The binder covers a mostly helical surface of a bacterial tetratricopeptide repeat protein. Methionines and phenylalanines make the middle of this surface hydrophobic, glycines leave the backbone accessible to one side, and polar and charged residues line the edges.

Target sequence: MSVAELYETGFQARCDGKYGYAKMMFESILGQEPNHADAQWQMGLIQGFEGDFDGSIATLQKVVDANPAHIHARYDLGMTQMMLGMDEEACAHFHEVLRQDPSHEKAKQQIAYCG

Starting minibinder, 73 residues long: QDRIRRMTLRSKGPSVTVTSEMSEAEVRARVEELLDKVGITIPSMRAFFTEMLTGVLLYKLASDEDGEVVVAQ

Predicted starting complex, target first:
Amino acid sequence: MSVAELYETGFQARCDGKYGYAKMMFESILGQEPNHADAQWQMGLIQGFEGDFDGSIATLQKVVDANPAHIHARYDLGMTQMMLGMDEEACAHFHEVLRQDPSHEKAKQQIAYCG
Amino acid sequence: QDRIRRMTLRSKGPSVTVTSEMSEAEVRARVEELLDKVGITIPSMRAFFTEMLTGVLLYKLASDEDGEVVVAQ
Repeated sequence: MSVAELYETGFQARCDGKYGYAKMMFESILGQEPNHADAQWQMGLIQGFEGDFDGSIATLQKVVDANPAHIHARYDLGMTQMMLGMDEEACAHFHEVLRQDPSHEKAKQQIAYCG
Repeated sequence: QDRIRRMTLRSKGPSVTVTSEMSEAEVRARVEELLDKVGITIPSMRAFFTEMLTGVLLYKLASDEDGEVVVAQ
């Protein structure tokens, strides 16, 4: 399967709650392309769905550090931090999302409640 | 020092308990009820928290244990 086919399959599996299968697909991508940002982002989300919020934050932080323009990962990182009460860190990410994409509606909603 | 966390998995505060007999829709409805109780109303925050907490609870059920999510206040 191509990287694109692996990604689509893994994405659908994650949406279906089949996290083990989703991880197999994204790990196959990372075996071919270790720095594939979207696969790393999805692995970070799955960590959260499995209740490993600290691991999720660590994984998503690596994605945004290596890929500063990856808006989806940065938004999800901020939301996961918000779930854990890391308000300052989360709001900094939402501000950066809006700096890069001023039309980002979800980040606009979050900023309204940032002190 | 105790800041109210918007969503944290802790042993105190309002909670939702799910069982293996519940469908995904029923688990989601219970999560949404919890978010109403703690006042999570911002649409994008509510959507993200609902999806993540529903996923955690469904994952716990698939691991052969009843799930519980507790929000610290």

Nothing here is measured in an experiment; the structures and the effects on binding are all computational predictions.

The starting binder lays its second helix across this surface. Its M45, F48, F49, M52 and L53 cover the patch around target M79, M82 and M83. At one end, binder I42 and S44 meet target Q109 and its neighbours; at the other, binder V56 rests against target F49, and binder Y59 against target Y19 and E50. Every mutation is in the binder, and each variant is compared with the working design, the best so far.

What does R5K+T8V+I42S do to the starting design? The calculation rates the two about equally, so the starting design stays. In the loop before the second helix, S42 gives up isoleucine's packing against target Q109, keeps target Y113 and hydrogen-bonds to target Q110, possibly an even trade. Neither K5 nor V8 holds a contact.

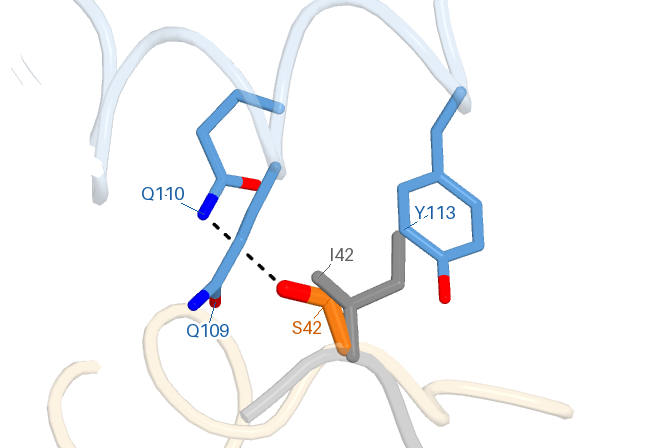
I42S is shown with target Q109, Q110 and Y113, with the old side chain gray, the new one orange and target residues blue. Throughout, dashed lines are the polar contacts of just the one model drawn; the text counts only contacts that most of the models share.

How does R6Q+F48G+L53I fare? It is disfavored by the calculation, which cannot place it reliably on the target. Glycine removes the ring that lies against target M79 and M83 and tends to loosen a helix, while isoleucine reshapes another contact with M83. Either could matter, as could R6Q in the first strand, although R6 has no lasting contact.

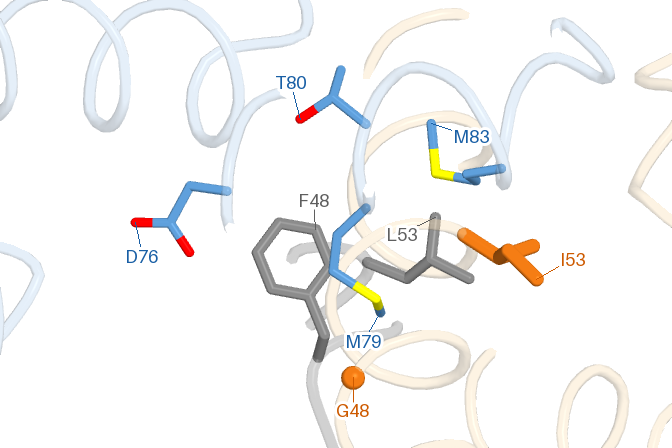
F48G and L53I are shown with target D76, M79, T80 and M83.

What if position 48 takes methionine, in I42E+P43D+F48M? The calculation disfavors this variant and finds no dependable binding position. A flexible chain replaces the ring, and two adjacent acids appear where the binder approaches target Q109. Lost packing and crowded charge are both plausible causes.

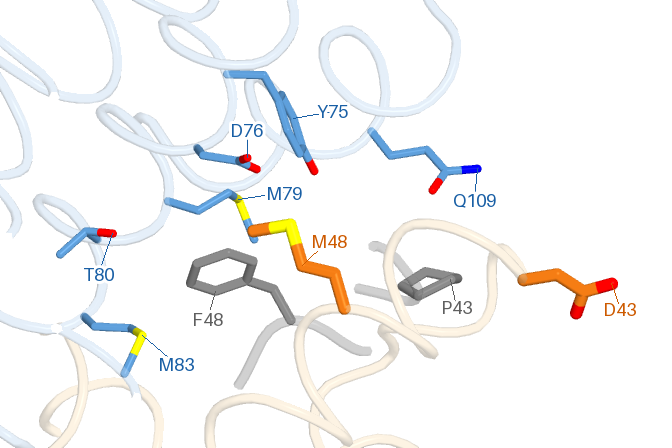
F48M and P43D are shown with target Y75, D76, M79, T80, M83 and Q109.

And R3Y+F48L+Y59R? This combination is strongly disfavored, and its placement is uncertain. Binder R3, in a loop, has no steady contact to lose. Leucine offers target M79 and M83 less surface than phenylalanine does, and arginine removes the ring beside target Y19, so the variant may suffer at both places.

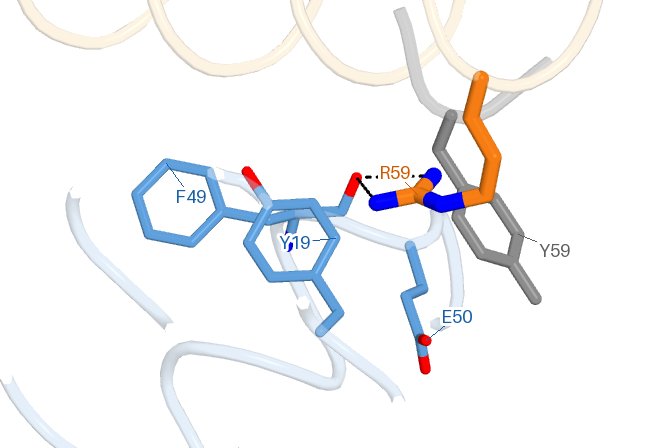
Y59R is shown with target Y19, F49 and E50.

What follows from F48L+F49R+V56I, all in the second helix? The calculation strongly disfavors it, and no trustworthy arrangement emerges. In the working design, binder F49 lies against target M79, M82 and M83. Burying an arginine among methionines would probably be costly, though its effect cannot be separated from the other two mutations.

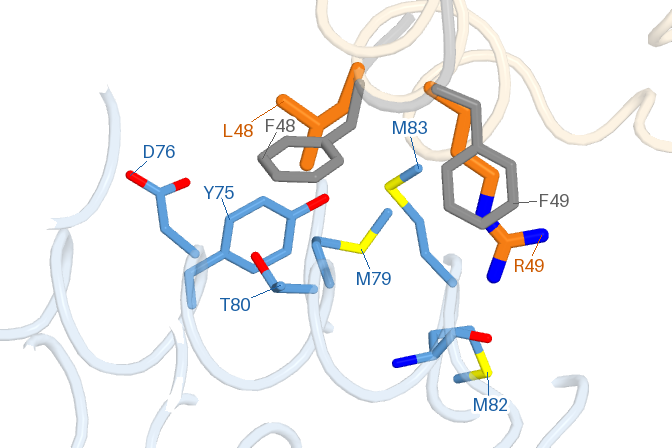
F48L and F49R are laid onto the earlier design's pose, with target Y75, D76, M79, T80, M82 and M83.

Does L9Q+G55A+V56T make a difference? It is favored by the calculation and becomes the working design. Threonine is about the size of valine, but its hydroxyl adds hydrogen bonds to the backbone of target G48 and F49, while the existing bond between the two backbones remains. Binder A55 settles against target F49, which glycine only grazes, and Q9 in the first strand holds no contact. The helix mutations seem the likelier contributors, though neither is tested alone.

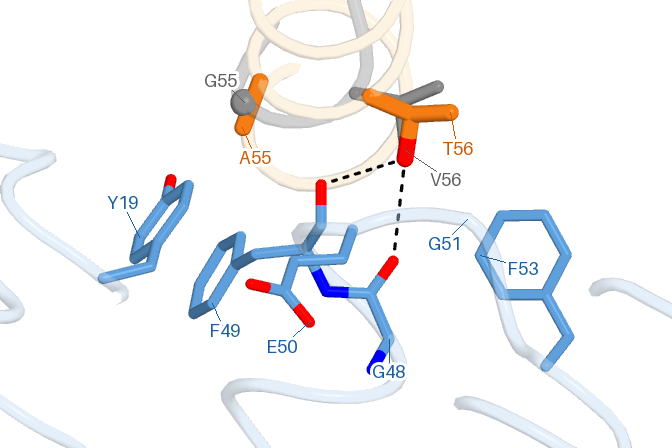
V56T and G55A are shown with target Y19, G48, F49, E50, G51 and F53.

How about exchanging two central side chains, with F48T+M52W? The pair is strongly disfavored, leaving no reliable model of the complex. Binder M52 fits among target G48, F49, F53 and M83, where a rigid tryptophan may be too bulky. Threonine at 48 also removes a large hydrophobic surface and is a poor helix former.

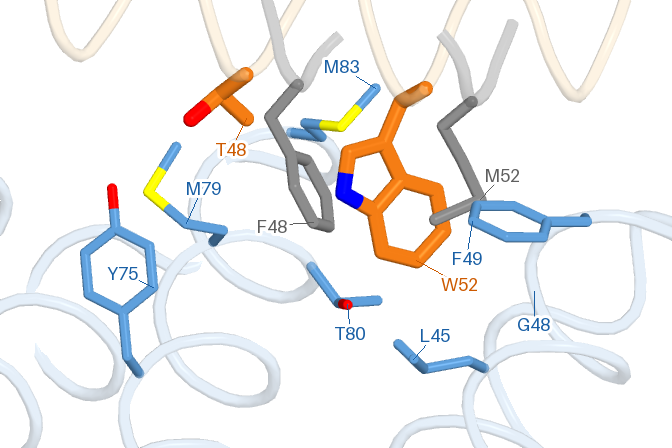
M52W and F48T are shown with target L45, G48, F49, Y75, M79, T80 and M83.

Where does Q9L+A47E+S63N lead? The calculation strongly favors it, and all three mutations are carried forward. On the second helix, E47 forms a salt bridge with target K106, where alanine has no steady partner. The restored L9 and the new N63 hold no contacts, but elsewhere binder V69 gains target F53, binder A72 gains target L84, and binder F48 loses target M83. The charge pair is an appealing explanation, yet this wider adjustment may matter too.

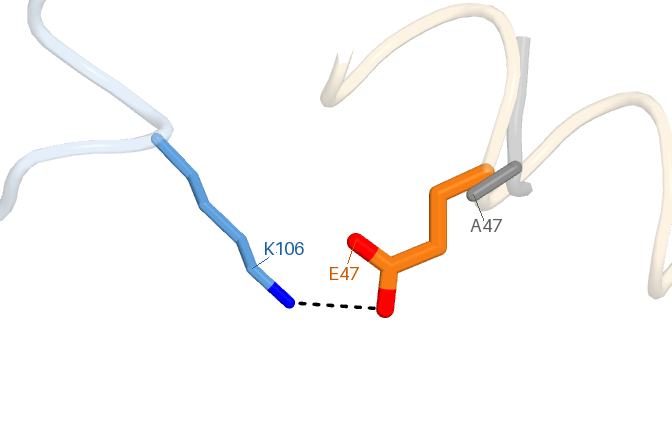
A47E is shown with target K106.

What should we expect from P14H+R30A, in the second strand and first helix? It is favored by the calculation and becomes the working design. Neither position has a steady contact with the target before or after, so the contacts do not explain the gain.

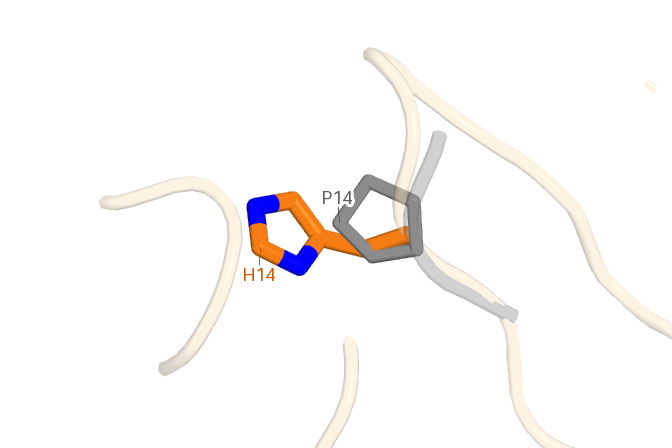
P14H is shown, with no target residue close enough to be drawn.

What happens with Y59R+V69A? The calculation strongly disfavors it. Binder R59 still lies against target E50, but forms no salt bridge and loses target Y19. In the third strand, A69 no longer reaches target F53. A nearby opposite charge apparently does not make up for the packing lost at these sites.

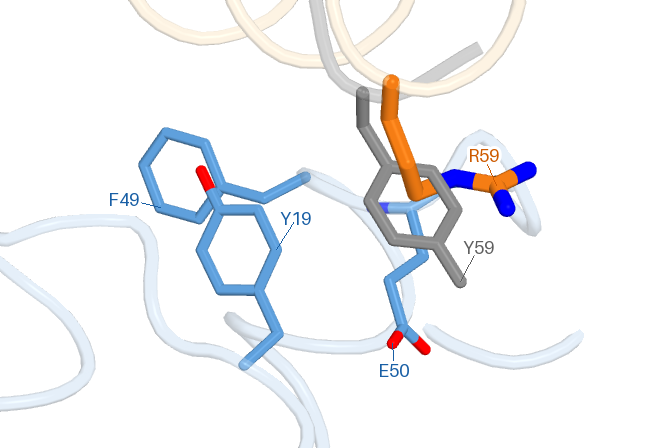
Y59R is shown with target Y19, F49 and E50.

How does I42Q+T56W+Y59V compare? It is strongly disfavored, even though Q42 adds hydrogen bonds to target Q109 and Q110. Binder W56 loses threonine's side-chain bonds to the target backbone, and V59 keeps target Y19 but loses E50. The salt bridge to target K106 also disappears. These losses seem to outweigh the new bonds.

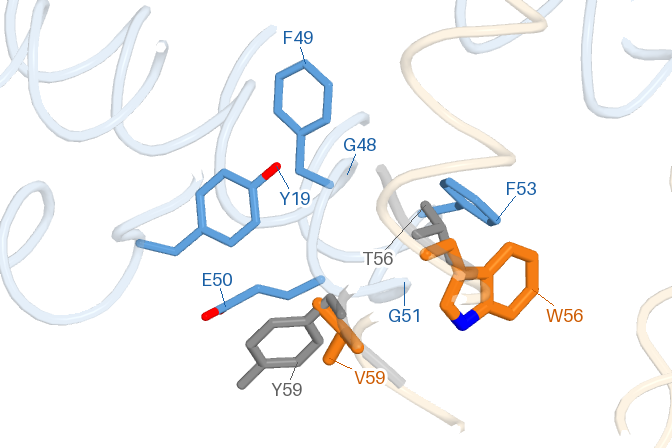
T56W and Y59V are shown with target Y19, G48, F49, E50, G51 and F53.

What about P43A+K60P+A72S? The calculation strongly disfavors this set. In the tail, S72 adds a hydrogen bond to the backbone of target L84, while A43 only brushes target Q109. Proline lacks the amide hydrogen needed within a helix, so P60 may distort the second helix. Consistent with that, nearby binder T56 loses its bond to target F49 and its packing against target G51.

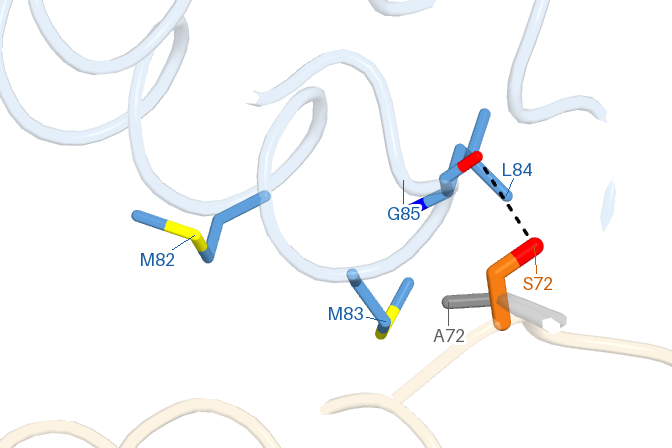
A72S is shown with target M82, M83, L84 and G85.

Does the balance move with V38R+T56V+Y59F? The variant is disfavored by the calculation. Binder F59 retains tyrosine's partners, and position 38, in the first helix, stays out of contact. Binder V56 still packs against the target but has no hydroxyl for the backbone of target G48 and F49, the most evident candidate for the decline. Binder M45 also loses target M82.

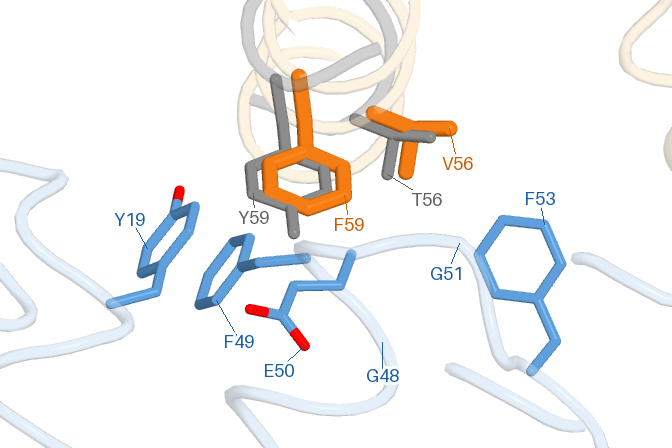
T56V and Y59F are shown with target Y19, G48, F49, E50, G51 and F53.

And Y59F in different company, as A55S+Y59F+V69I? The calculation has no real preference, and the working design stays. Binder F59 again lies against target Y19 and E50, S55 adds a hydrogen bond to target Y19, and I69 only skims target F53. The hydroxyl at 59 therefore looks dispensable, although gains and losses could be cancelling.

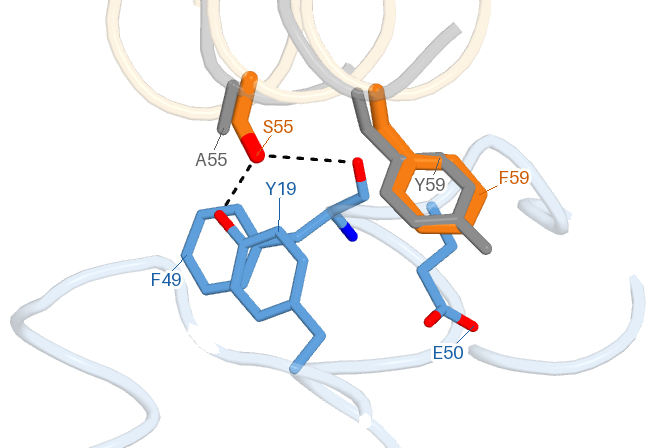
Y59F and A55S are shown with target Y19, F49 and E50.

What comes of L53K+Y59E+A72Y? It is strongly disfavored, and the binder cannot be positioned with confidence. Lysine would bring a charge against target M83, glutamate would replace a ring with an acid beside target E50, and tyrosine might crowd the tail near target L84. Any of these could contribute.

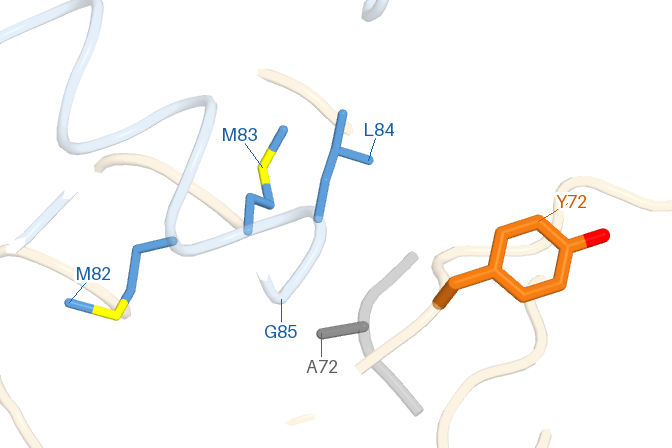
A72Y is shown with target M82, M83, L84 and G85.

How is E47L+L53F+A72E judged? The calculation disfavors it. Binder L47 cannot form the salt bridge with target K106, and E72 touches target G85 in place of alanine's backbone bond to target M83 and packing against L84. The new phenylalanine still meets target M83, but binder V71 no longer does. The lost charge pair and the altered tail are both reasonable suspects.

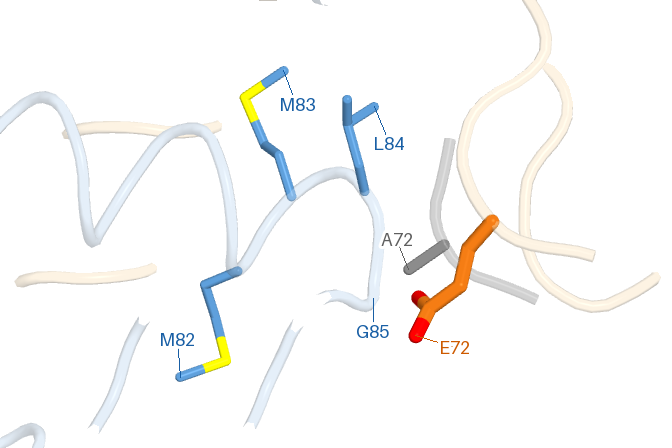
A72E is shown with target M82, M83, L84 and G85.

The best design overall carries P14H+R30A+A47E+G55A+V56T+S63N. The calculation strongly favors it over the start and predicts its interface with confidence.

Final sequence: QDRIRRMTLRSKGHSVTVTSEMSEAEVRAAVEELLDKVGITIPSMREFFTEMLTATLLYKLANDEDGEVVVAQ

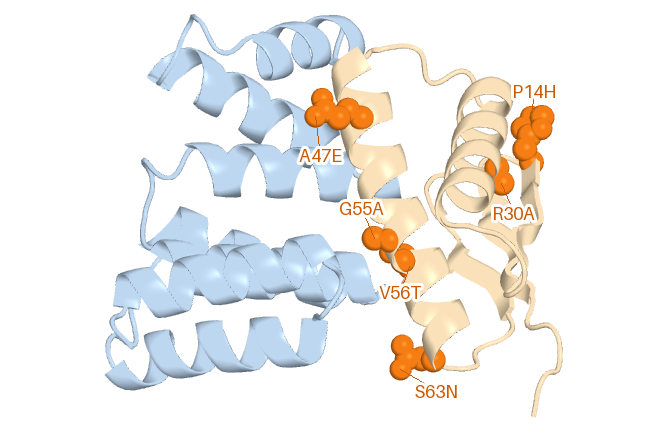
The whole final complex shows the target in pale blue and the binder in pale orange, with side chains that differ from the start as orange spheres.

What, then, does this target want? The predictions favor a helix with a hydrophobic face: binder M45, F48, F49, M52 and L53 covering the patch around target M79, M82 and M83. At one end, they favor binder I42 and S44 beside target Q109, with a glutamate at 47 to pair with target K106. At the other, they favor a small residue at 55, a threonine at 56 to hydrogen-bond with the target backbone, and an aromatic ring at 59 against target Y19 and E50. Binder V69, V71 and A72 extend the modelled interface over target F53, M83 and L84 with modest nonpolar side chains.

The predictions disfavor variants that put charge into the hydrophobic middle, replace binder F48, introduce tryptophan at 52 or 56, remove the ring at 59, or place proline late in the second helix. Since the mutations come in groups, each preference is an inference about what improves predicted binding.